# Substitutions in an antibody Fv against a putative pterin-4-alpha-carbinolamine dehydratase

The starting design is an antibody Fv sitting on a mostly helical patch of the putative pterin-4-alpha-carbinolamine dehydratase from Stanieria cyanosphaera. All structures and binding changes here are computed, not measured in the lab.

Target: MFLLSQKILKFLVAFGVTLLLFNNIKIVKANAETMLMNQTEINQQIQSLSGWTTDGKKITRTFKFKDFVDAIAFVNKLVEPAEAAGHHPDLSISYNKVTVNLTTHDAGGITQKDFDLAQQITQLAE

Starting design: VH: EVKLLESGGGLVKPGGSLKLSCTASGITLGNLTMSWVRQIPEKRLEWVASINLLSNTNYPDSVAGRFTISRDNVRNILYLQMSSLRSEDTALYYCARGLFLDYWGQGTLVTVSS VL: DIVMTQAAFSNPVTLGTSASISCRSTKSLLDSNGITNLYWYLQKPGQSPQLLIYQLSNRASGVPNRFSSSGSGTDFTLRISRVEAEDVGVYYCAQLSETSFTFGGGTKLEIK

Predicted starting complex, target first:
């Protein structure tokens, strides 16, 4: 006696796996820049960004300004690019120094979003 | 409280020039993108200039080479220099804040007519 | 260039009922960050445009939650639940990018 429930279960599992795969493909394609970067990719991109360092989990740069007024002016310039990208840095301010940390929490590490925003932030500091 | 106040509109003949000003308070113009947008009464909105945080400017083809956006970050004033004006440039000209255009002035009317 | 298309008039609505306004773009507004760069503005009679919705579905400060926006990469809808008299005006959709800003022709909301 052949169990009809096993055929239906195998079909439902195959359909569910296929649907999950299609959804994952759409998510990856639509968010290609949120893919977690490997160490080789991180090392290549960090070398092209002046003054940025990494611990493998985030990228970091400390910007030094003449005074607190200039440091705050720099911080205010970060609002528009961060809001436009939907991606926000962690900031620490110590008098005339602004430390910028970038990571992608949803990915659990560094993605292309972090490097793209770091490049924009670097240009605003010059 | 943010305020944007446009001025410098008026009547001008075709081929003429005008310089519009937008005086800003409650924001620092150098910290964000600023734009000029125009509206012909009962017609669509048309972007005509933007200047970003790096002072890079952009224009649509309809005004490129005739209009120049600039700003004075010390006086906190945005400008639109318009030259070689045409009748189709007749519109109410707004200055607008940010990449999202999240605050608009009242506008200043430019009329280009013989 | 991206063209934004709207009907010039909505169907007239009764106060307290829902209204929907459609907008289409000739290209996807979904960017590489996963942000859909669609914006909605309201121009009330005699006033400047005001931002209602940014980046597809985020309400601007002070905008009531009876305004909502949804859509795909090219096809968008602004929905107003419980329409009030103050909602009268022209609704514009827009795409805003670093190098160009394009507005729809506007849809006039009419109340019966």
């Amino acid at each position: 006696m052949f169990l009809l429930s096993q055929k239906i279960l195998k079909f439902l599992v195959a359909f569910g796996v296929t649907l999950l795969l299609f959804n994952n493909i759409k998510i990856v394609k639509a968010n290609a820049e949120t893919m977690l970067m490997n160490q080789t990719e991180i090392n290549q991109q960090i070398q092209s960004l002046s003054g940025w360092t990494t611990d493998g989990k985030k990228i970091t740069r400390t910007f030094k300004f003449k005074d607190f007024v200039d440091a705050i002016a720099f911080v205010n310039k970060l609002v528009e690019p961060a809001e436009a990208a939907g991606h926000h840095p962690d900031l620490s301010i110590s008098y005339n120094k602004v430390t910028v940390n970038l990571t992608t929490h949803d990915a659990g590490g560094i993605t292309q979003k972090d490097f793209d925003l770091a490049q924009q932030i670097t240009q605003l500091a010059e | 409280e943010v305020k944007l106040l446009e001025s410098g509109g008026g009547l001008v003949k075709p081929g003429g020039s005008l310089k519009l000003s937008c005086t800003a308070s409650g924001i620092t113009l150098g910290n964000l993108t600023m734009s000029w947008v125009r509206q012909i009464p009962e017609k669509r909105l048309e972007w005509v200039a933007s200047i970003n945080l790096l002072s890079n400017t952009n224009y649509p083809d309809s005004v490129a080479g005739r209009f120049t956006i600039s700003r004075d970050n010390v006086r906190n004033i945005l400008y639109l220099q318009m030259s070689s004006l045409r009748s189709e440039d007749t519109a109410l000209y707004y200055c607008a804040r940010g990449l999202f255009l999240d605050y608009w002035g009242q506008g200043t009317l430019v009329t280009v007519s013989s | 260039d991206i063209v934004m298309t709207q009907a010039a008039f909505s169907n007239p609505v009764t106060l307290g009922t829902s209204a929907s306004i459609s907008c289409r773009s000739t290209k996807s507004l979904l960017d590489s960050n996963g942000i859909t760069n669609l914006y909605w503005y309201l121009q009330k009679p005699g006033q400047s445009p005001q931002l209602l919705i940014y980046q597809l579905s985020n309400r601007a400060s002070g905008v009531p939650n009876r305004f909502s926006s949804s859509g795909s990469g090219t096809d968008f809808t602004l929905r107003i639940s419980r329409v009030e008299a103050e909602d009268v005006g022209v609704y514009y959709c827009a795409q805003l990018s670093e190098t160009s800003f394009t507005f729809g022709g506007g849809t006039k909301l009419e109340i019966k």

H: and L: mark the binder's heavy and light chains, and unprefixed residues belong to the target. Numbering is sequential along each chain, with no antibody scheme.

The interface centers on the target's Glu80, which hydrogen-bonds with the side chain and backbone of H:Thr33 and the backbone of H:Leu99. In CDR-H2, H:Leu53 rests against Lys77, Glu80 and Leu124, while H:Leu54 covers Gln123 and Leu124. H:Asn31 meets Lys77, and H:Phe100 lies over Glu83 and Ala84. From the light chain, L:Gln55 hydrogen-bonds to the backbone of Glu83 and Ala84, and L:Asn33 reaches Ala85 and Lys113.

Each variant is built on the best design so far, the incumbent, and compared with it.

## H:Leu99 to Gln and L:Ile35 to Val

In the presence of these substitutions, predicted binding appears greatly diminished. H:Leu99 originally lies against Glu80, while L:Ile35 only grazes Ala84, Ala85 and Gly86. The variant cannot be placed reliably on the target. Both changes remove hydrocarbon surface, but this pair alone cannot show which matters.

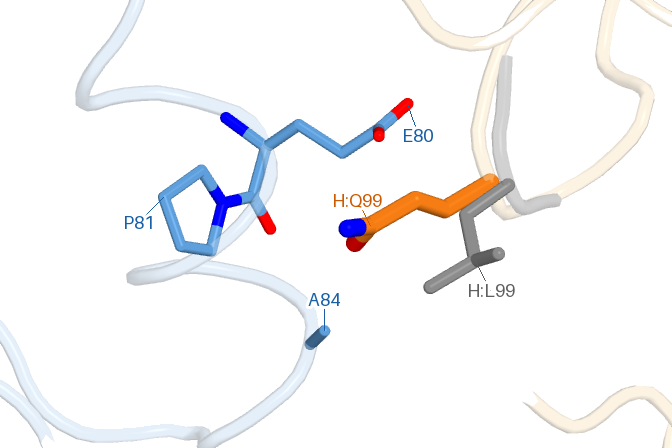
H:Leu99 to Gln overlaid on the incumbent's pose, with the old side chain gray, the new one orange, and target residues Glu80, Pro81 and Ala84 blue. Dashes in these pictures mark polar contacts in a single prediction; some don't hold up in repeat predictions, and the text doesn't count them.

## H:Leu54 to Asn

The binder bearing H:Leu54 to Asn is predicted to engage the target far less tightly than the incumbent does. Leucine covers Gln123 and Leu124, whereas asparagine yields no dependable binding geometry. The two side chains are similar in size, so the likely problem is a polar amide where Leu124 favors a nonpolar partner.

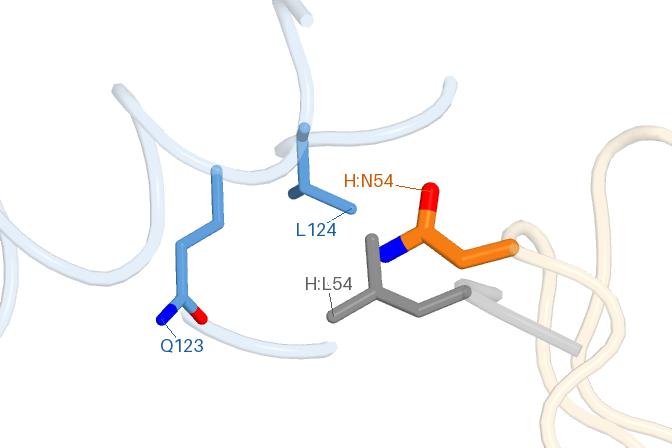
H:Leu54 to Asn overlaid on the incumbent's pose, beside Gln123 and Leu124.

## L:Asn33 to Pro and L:Ile35 to Val

If you make these substitutions, predicted binding goes down. Proline keeps the backbone hydrogen bond to Lys113 but trades Ala85 for the target's Ala30 and Thr34. Valine skims the same residues as isoleucine. The binder shifts, and the L:Leu30 backbone gains a hydrogen bond to Lys26. Proline's rigidity may reshape CDR-L1, though its effect is not isolated.

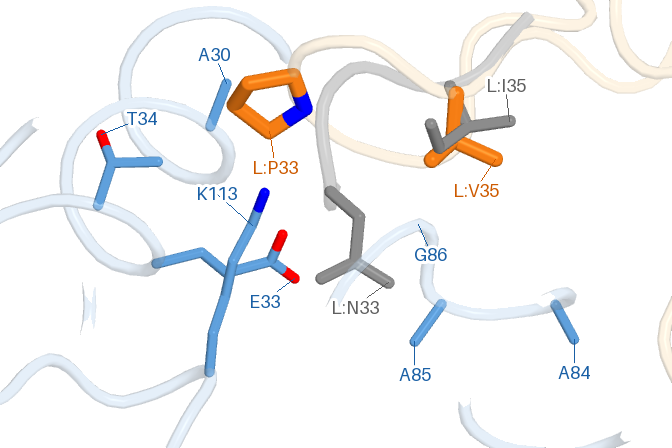
L:Asn33 to Pro and L:Ile35 to Val, with the old binder overlaid on the new pose, near Ala30, Thr34, Ala85 and Lys113.

## H:Asn31 to Asp and H:Phe100 to Tyr

What happens to modelled binding with this pair is that it drops. Aspartate could in principle pair with Lys77, yet it only brushes that residue and Asn76. Tyrosine hydrogen-bonds to Glu83 in place of phenylalanine's packing over Glu83 and Ala84.

The binder shifts and picks up some packing elsewhere, but H:Leu54 leaves Gln123, and the hydrogen bonds from H:Leu99 to Glu80 and L:Gln55 to Ala84 disappear. The gains apparently do not cover the losses.

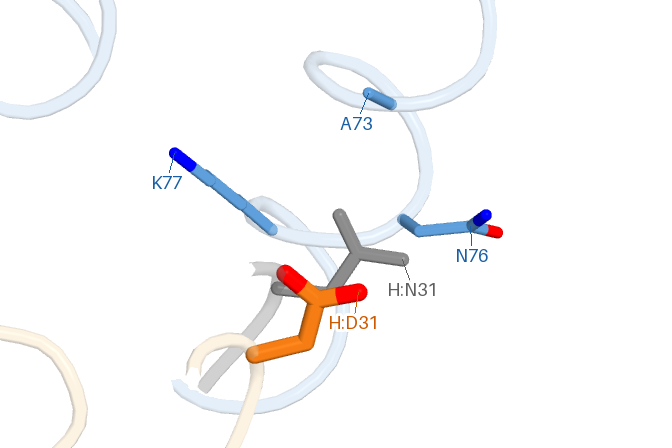
H:Asn31 to Asp beside Ala73, Asn76 and Lys77.

## H:Asn31 to Leu and H:Leu53 to Phe

With these substitutions present, computed binding appears sharply diminished. Both original residues contact Lys77, and H:Leu53 also fits against Glu80 and Leu124. No trustworthy complex emerges for the variant. The ring may be too bulky there, or position 31 may need its amide.

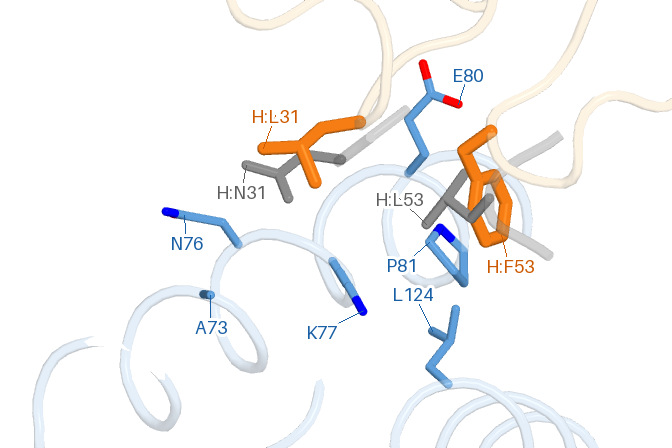
H:Leu53 to Phe and H:Asn31 to Leu near Asn76, Lys77, Glu80 and Leu124.

## H:Leu53 to Gly

The binder bearing H:Leu53 to Gly is expected to hold the target less tightly than the incumbent does. Packing against Lys77, Glu80 and Leu124 vanishes, and the binder adopts a different orientation with glycine just reaching Gln119. This suggests that leucine helps position the Fv by bridging those residues.

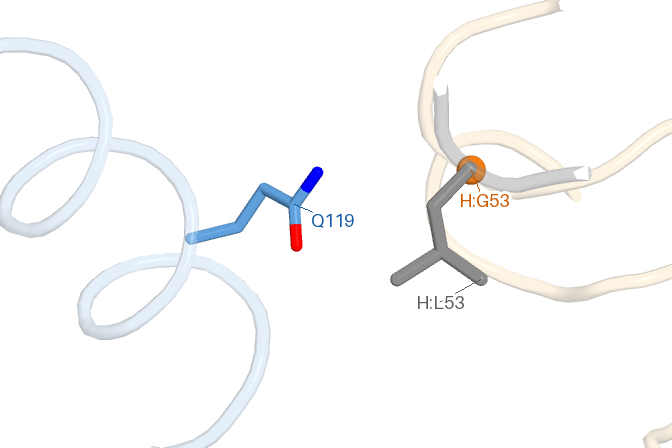
H:Leu53 to Gly near Gln119, with the old binder overlaid on the new pose.

## H:Phe100 to Arg and L:Leu30 to Ser

If you make this pair, predicted binding falls steeply. H:Phe100 originally covers Glu83 and Ala84, while L:Leu30 has no consistent contact. Arginine might seem a natural partner for Glu83, but the variant finds no reliable placement. Losing the ring or disturbing CDR-L1 could each be responsible.

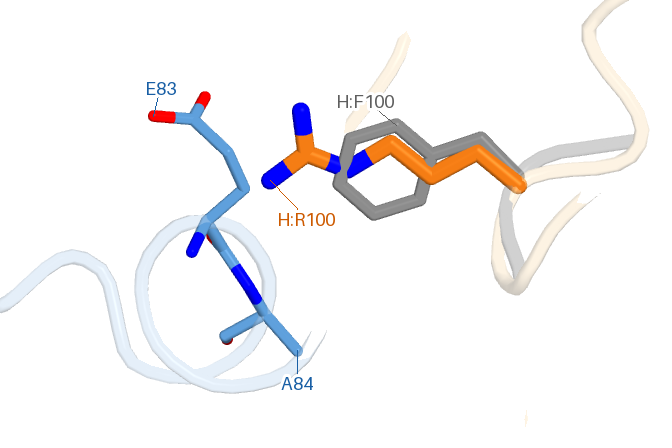
H:Phe100 to Arg overlaid on the incumbent's pose, beside Glu83 and Ala84.

## H:Leu99 to Tyr

What happens with H:Leu99 to Tyr is that predicted binding goes down. Tyrosine preserves the packing and backbone hydrogen bond at Glu80 and also reaches Ala84. However, the binder shifts and L:Asn33 loses Ala85. The larger ring may gain its local contact at the expense of the overall fit.

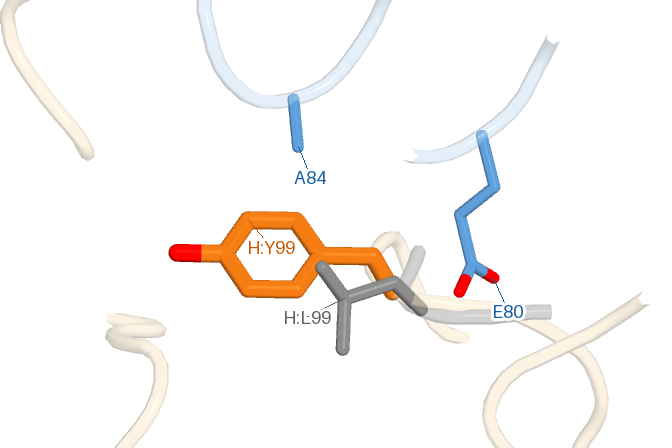
H:Leu99 to Tyr beside Glu80 and Ala84.

## H:Leu32 to Ser and H:Gly98 to Ala

In the presence of these substitutions, predicted binding appears enhanced, and both carry forward in a new incumbent. Neither does much directly: position 32 grazes Glu80 before and after, and position 98 loses its faint contact with it.

The gain in contact comes at H:Leu99, which now also lies against Glu83 and Ala84, although it gives up its backbone hydrogen bond to Glu80 and H:Leu53 loses Lys77. Alanine may restrain CDR-H3 in a useful shape, but the credit cannot be divided between the substitutions.

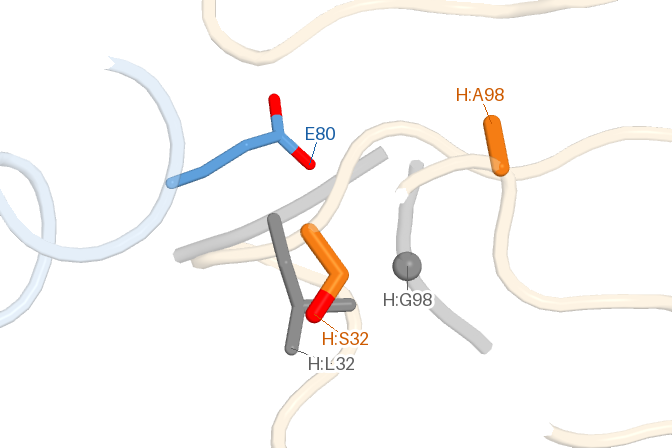
H:Leu32 to Ser and H:Gly98 to Ala near Glu80.

## H:Ser32 to Trp

The binder bearing H:Ser32 to Trp is predicted to engage the target more tightly than the incumbent does, and replaces it. Where serine hardly reaches Glu80, tryptophan lies against both Val79 and Glu80, and H:Leu53 regains Lys77. The broad indole probably covers helix surface that serine leaves open, including the hydrocarbon part of the glutamate.

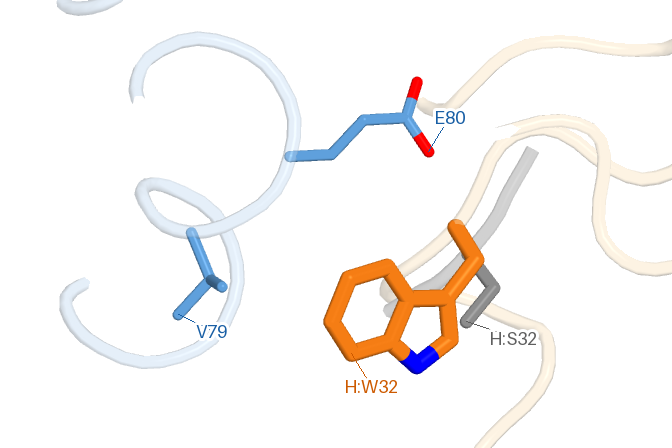
H:Ser32 to Trp beside Val79 and Glu80.

## H:Asn31 to Gly and H:Leu53 to Met

If you make these changes, computed binding goes far down. In the incumbent, H:Asn31 rests on Asn76 and H:Leu53 spans Lys77, Glu80 and Leu124. The variant has no well-defined docking. Methionine is hydrophobic but unbranched and flexible, and glycine loosens the backbone, so either could spoil the fit.

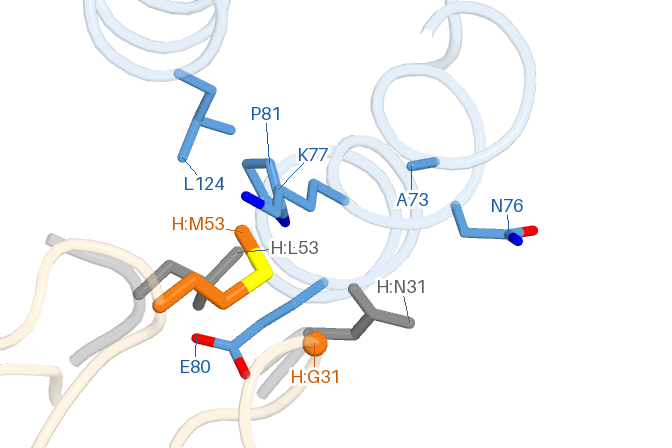
H:Leu53 to Met and H:Asn31 to Gly overlaid on the incumbent's pose, near Asn76, Lys77, Glu80 and Leu124.

## L:Asn33 to Ala

What happens to predicted binding with L:Asn33 to Ala is that it roughly stays put, and the incumbent is retained. The Ala85 contact and the backbone hydrogen bond to Lys113 give way to a glancing contact with the target's Glu33. H:Phe100 moves from Glu83 to Ala84, and H:Leu53 loses Lys77. The asparagine's contacts therefore seem dispensable here.

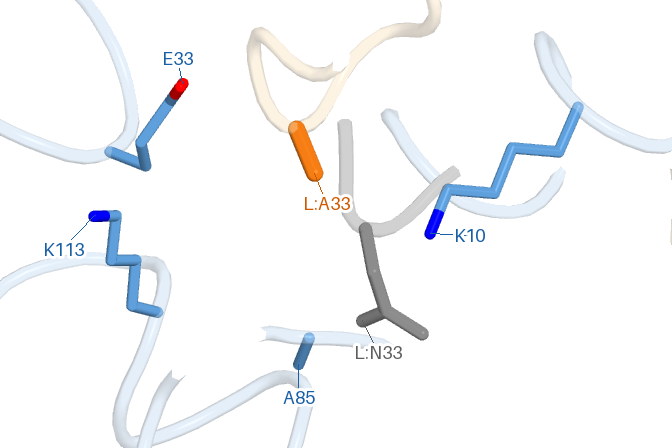
L:Asn33 to Ala with target residues Lys10, Glu33, Ala85 and Lys113.

## H:Asn58 to Ser and L:Ser32 to Tyr

With this pair present, modelled binding appears greatly diminished. Neither original residue contacts the target consistently, nor does the new serine. Tyrosine reaches Lys64, Phe65 and Lys66, outside the main site, and the binder shifts. That contact might draw the Fv out of position, but the contacts alone do not explain so large a loss.

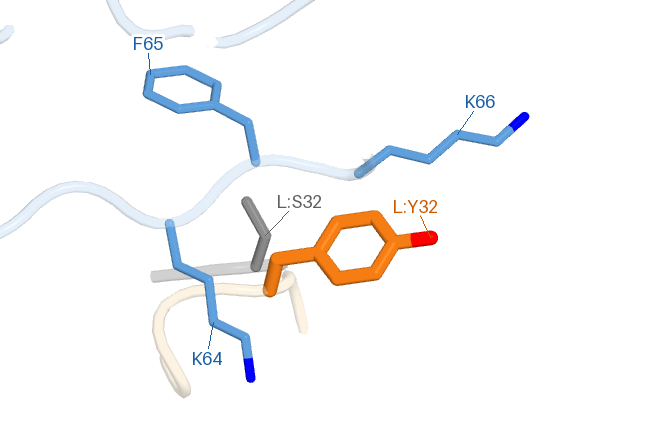
L:Ser32 to Tyr beside Lys64, Phe65 and Lys66, with the old binder overlaid on the new pose.

## H:Leu99 to Gln

The binder bearing H:Leu99 to Gln is predicted to engage the target far less tightly than the incumbent does. Leucine now spans Glu80, Glu83 and Ala84, and glutamine leaves no credible bound arrangement. This time the substitution stands alone, so it could also account for its earlier result alongside L:Ile35 to Val. Despite the acidic neighbors, this spot seems to prefer a nonpolar side chain, and the tyrosine result suggests a modestly sized one.

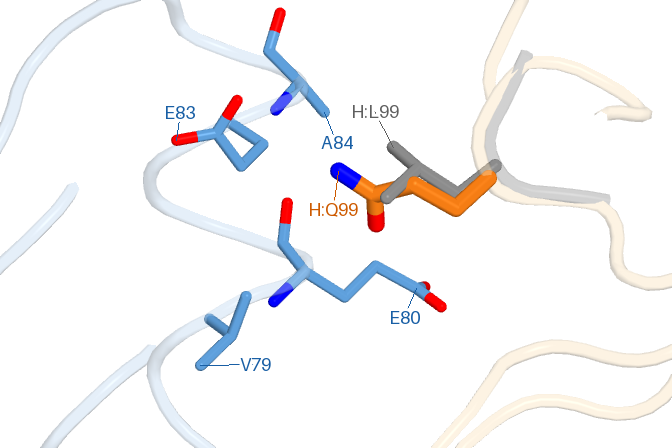
H:Leu99 to Gln overlaid on the incumbent's pose, near Val79, Glu80, Glu83 and Ala84.

## H:Phe100 to Glu and L:Asn33 to Tyr

If you make these substitutions, expected binding drops sharply. H:Phe100 originally lies on Glu83, and L:Asn33 meets Ala85 and Lys113. The variant's placement is too uncertain to read contacts from. Repulsion between the new glutamate and Glu83 is plausible, though crowding by tyrosine could contribute.

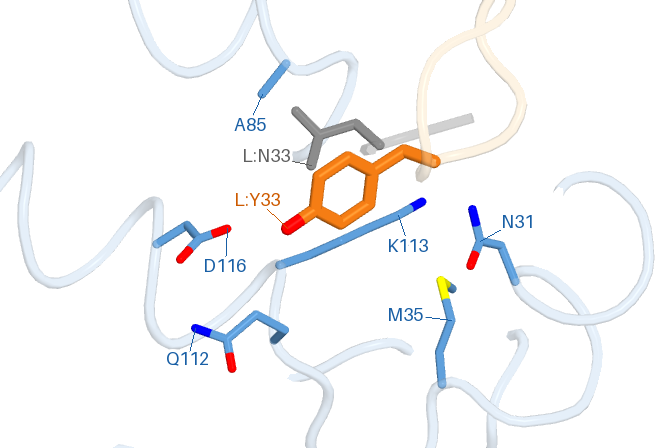
L:Asn33 to Tyr overlaid on the incumbent's pose, near Ala85, Gln112, Lys113 and Asp116.

## The final design and what the target wants

The best design overall carries H:Leu32 to Trp, reached through serine, and H:Gly98 to Ala. Its predicted binding is far better than the starting design's, with moderate confidence in the modelled interface.

Final design: VH: EVKLLESGGGLVKPGGSLKLSCTASGITLGNWTMSWVRQIPEKRLEWVASINLLSNTNYPDSVAGRFTISRDNVRNILYLQMSSLRSEDTALYYCARALFLDYWGQGTLVTVSS VL: DIVMTQAAFSNPVTLGTSASISCRSTKSLLDSNGITNLYWYLQKPGQSPQLLIYQLSNRASGVPNRFSSSGSGTDFTLRISRVEAEDVGVYYCAQLSETSFTFGGGTKLEIK

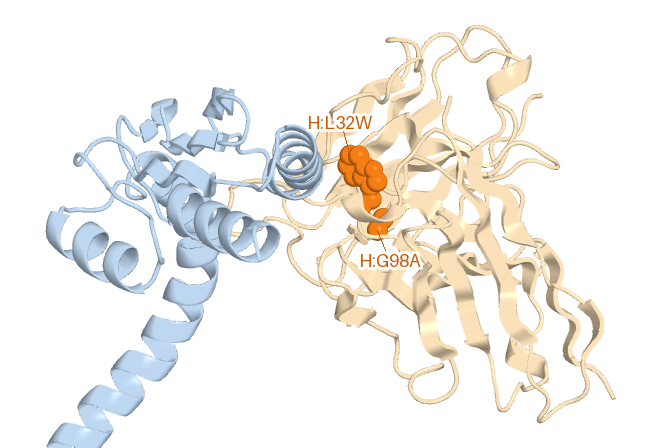
The final complex, with the target pale blue, the binder pale orange, and the changed side chains H:Trp32 and H:Ala98 as orange spheres.

The predictions favor a binder that hydrogen-bonds to Glu80 and surrounds it with well-fitted nonpolar side chains. That means a large aromatic at H:32, leucines at H:53 and H:54 against Leu124, and leucine at H:99 across Glu80, Glu83 and Ala84. H:Ala98, H:Asn31 and H:Phe100 are also worth keeping, though those positions were only changed in pairs. H:Thr33 and L:Gln55 supply hydrogen bonds in both the starting and final models, but were never varied. At the edge, L:Asn33 tolerates alanine.

The predictions disfavor polar amides at H:54 and H:99, tyrosine at H:99, and removing the side chain at H:53. Paired substitutions argue more tentatively against phenylalanine or methionine at H:53, either charge at H:100, and proline or added aromatic bulk in CDR-L1.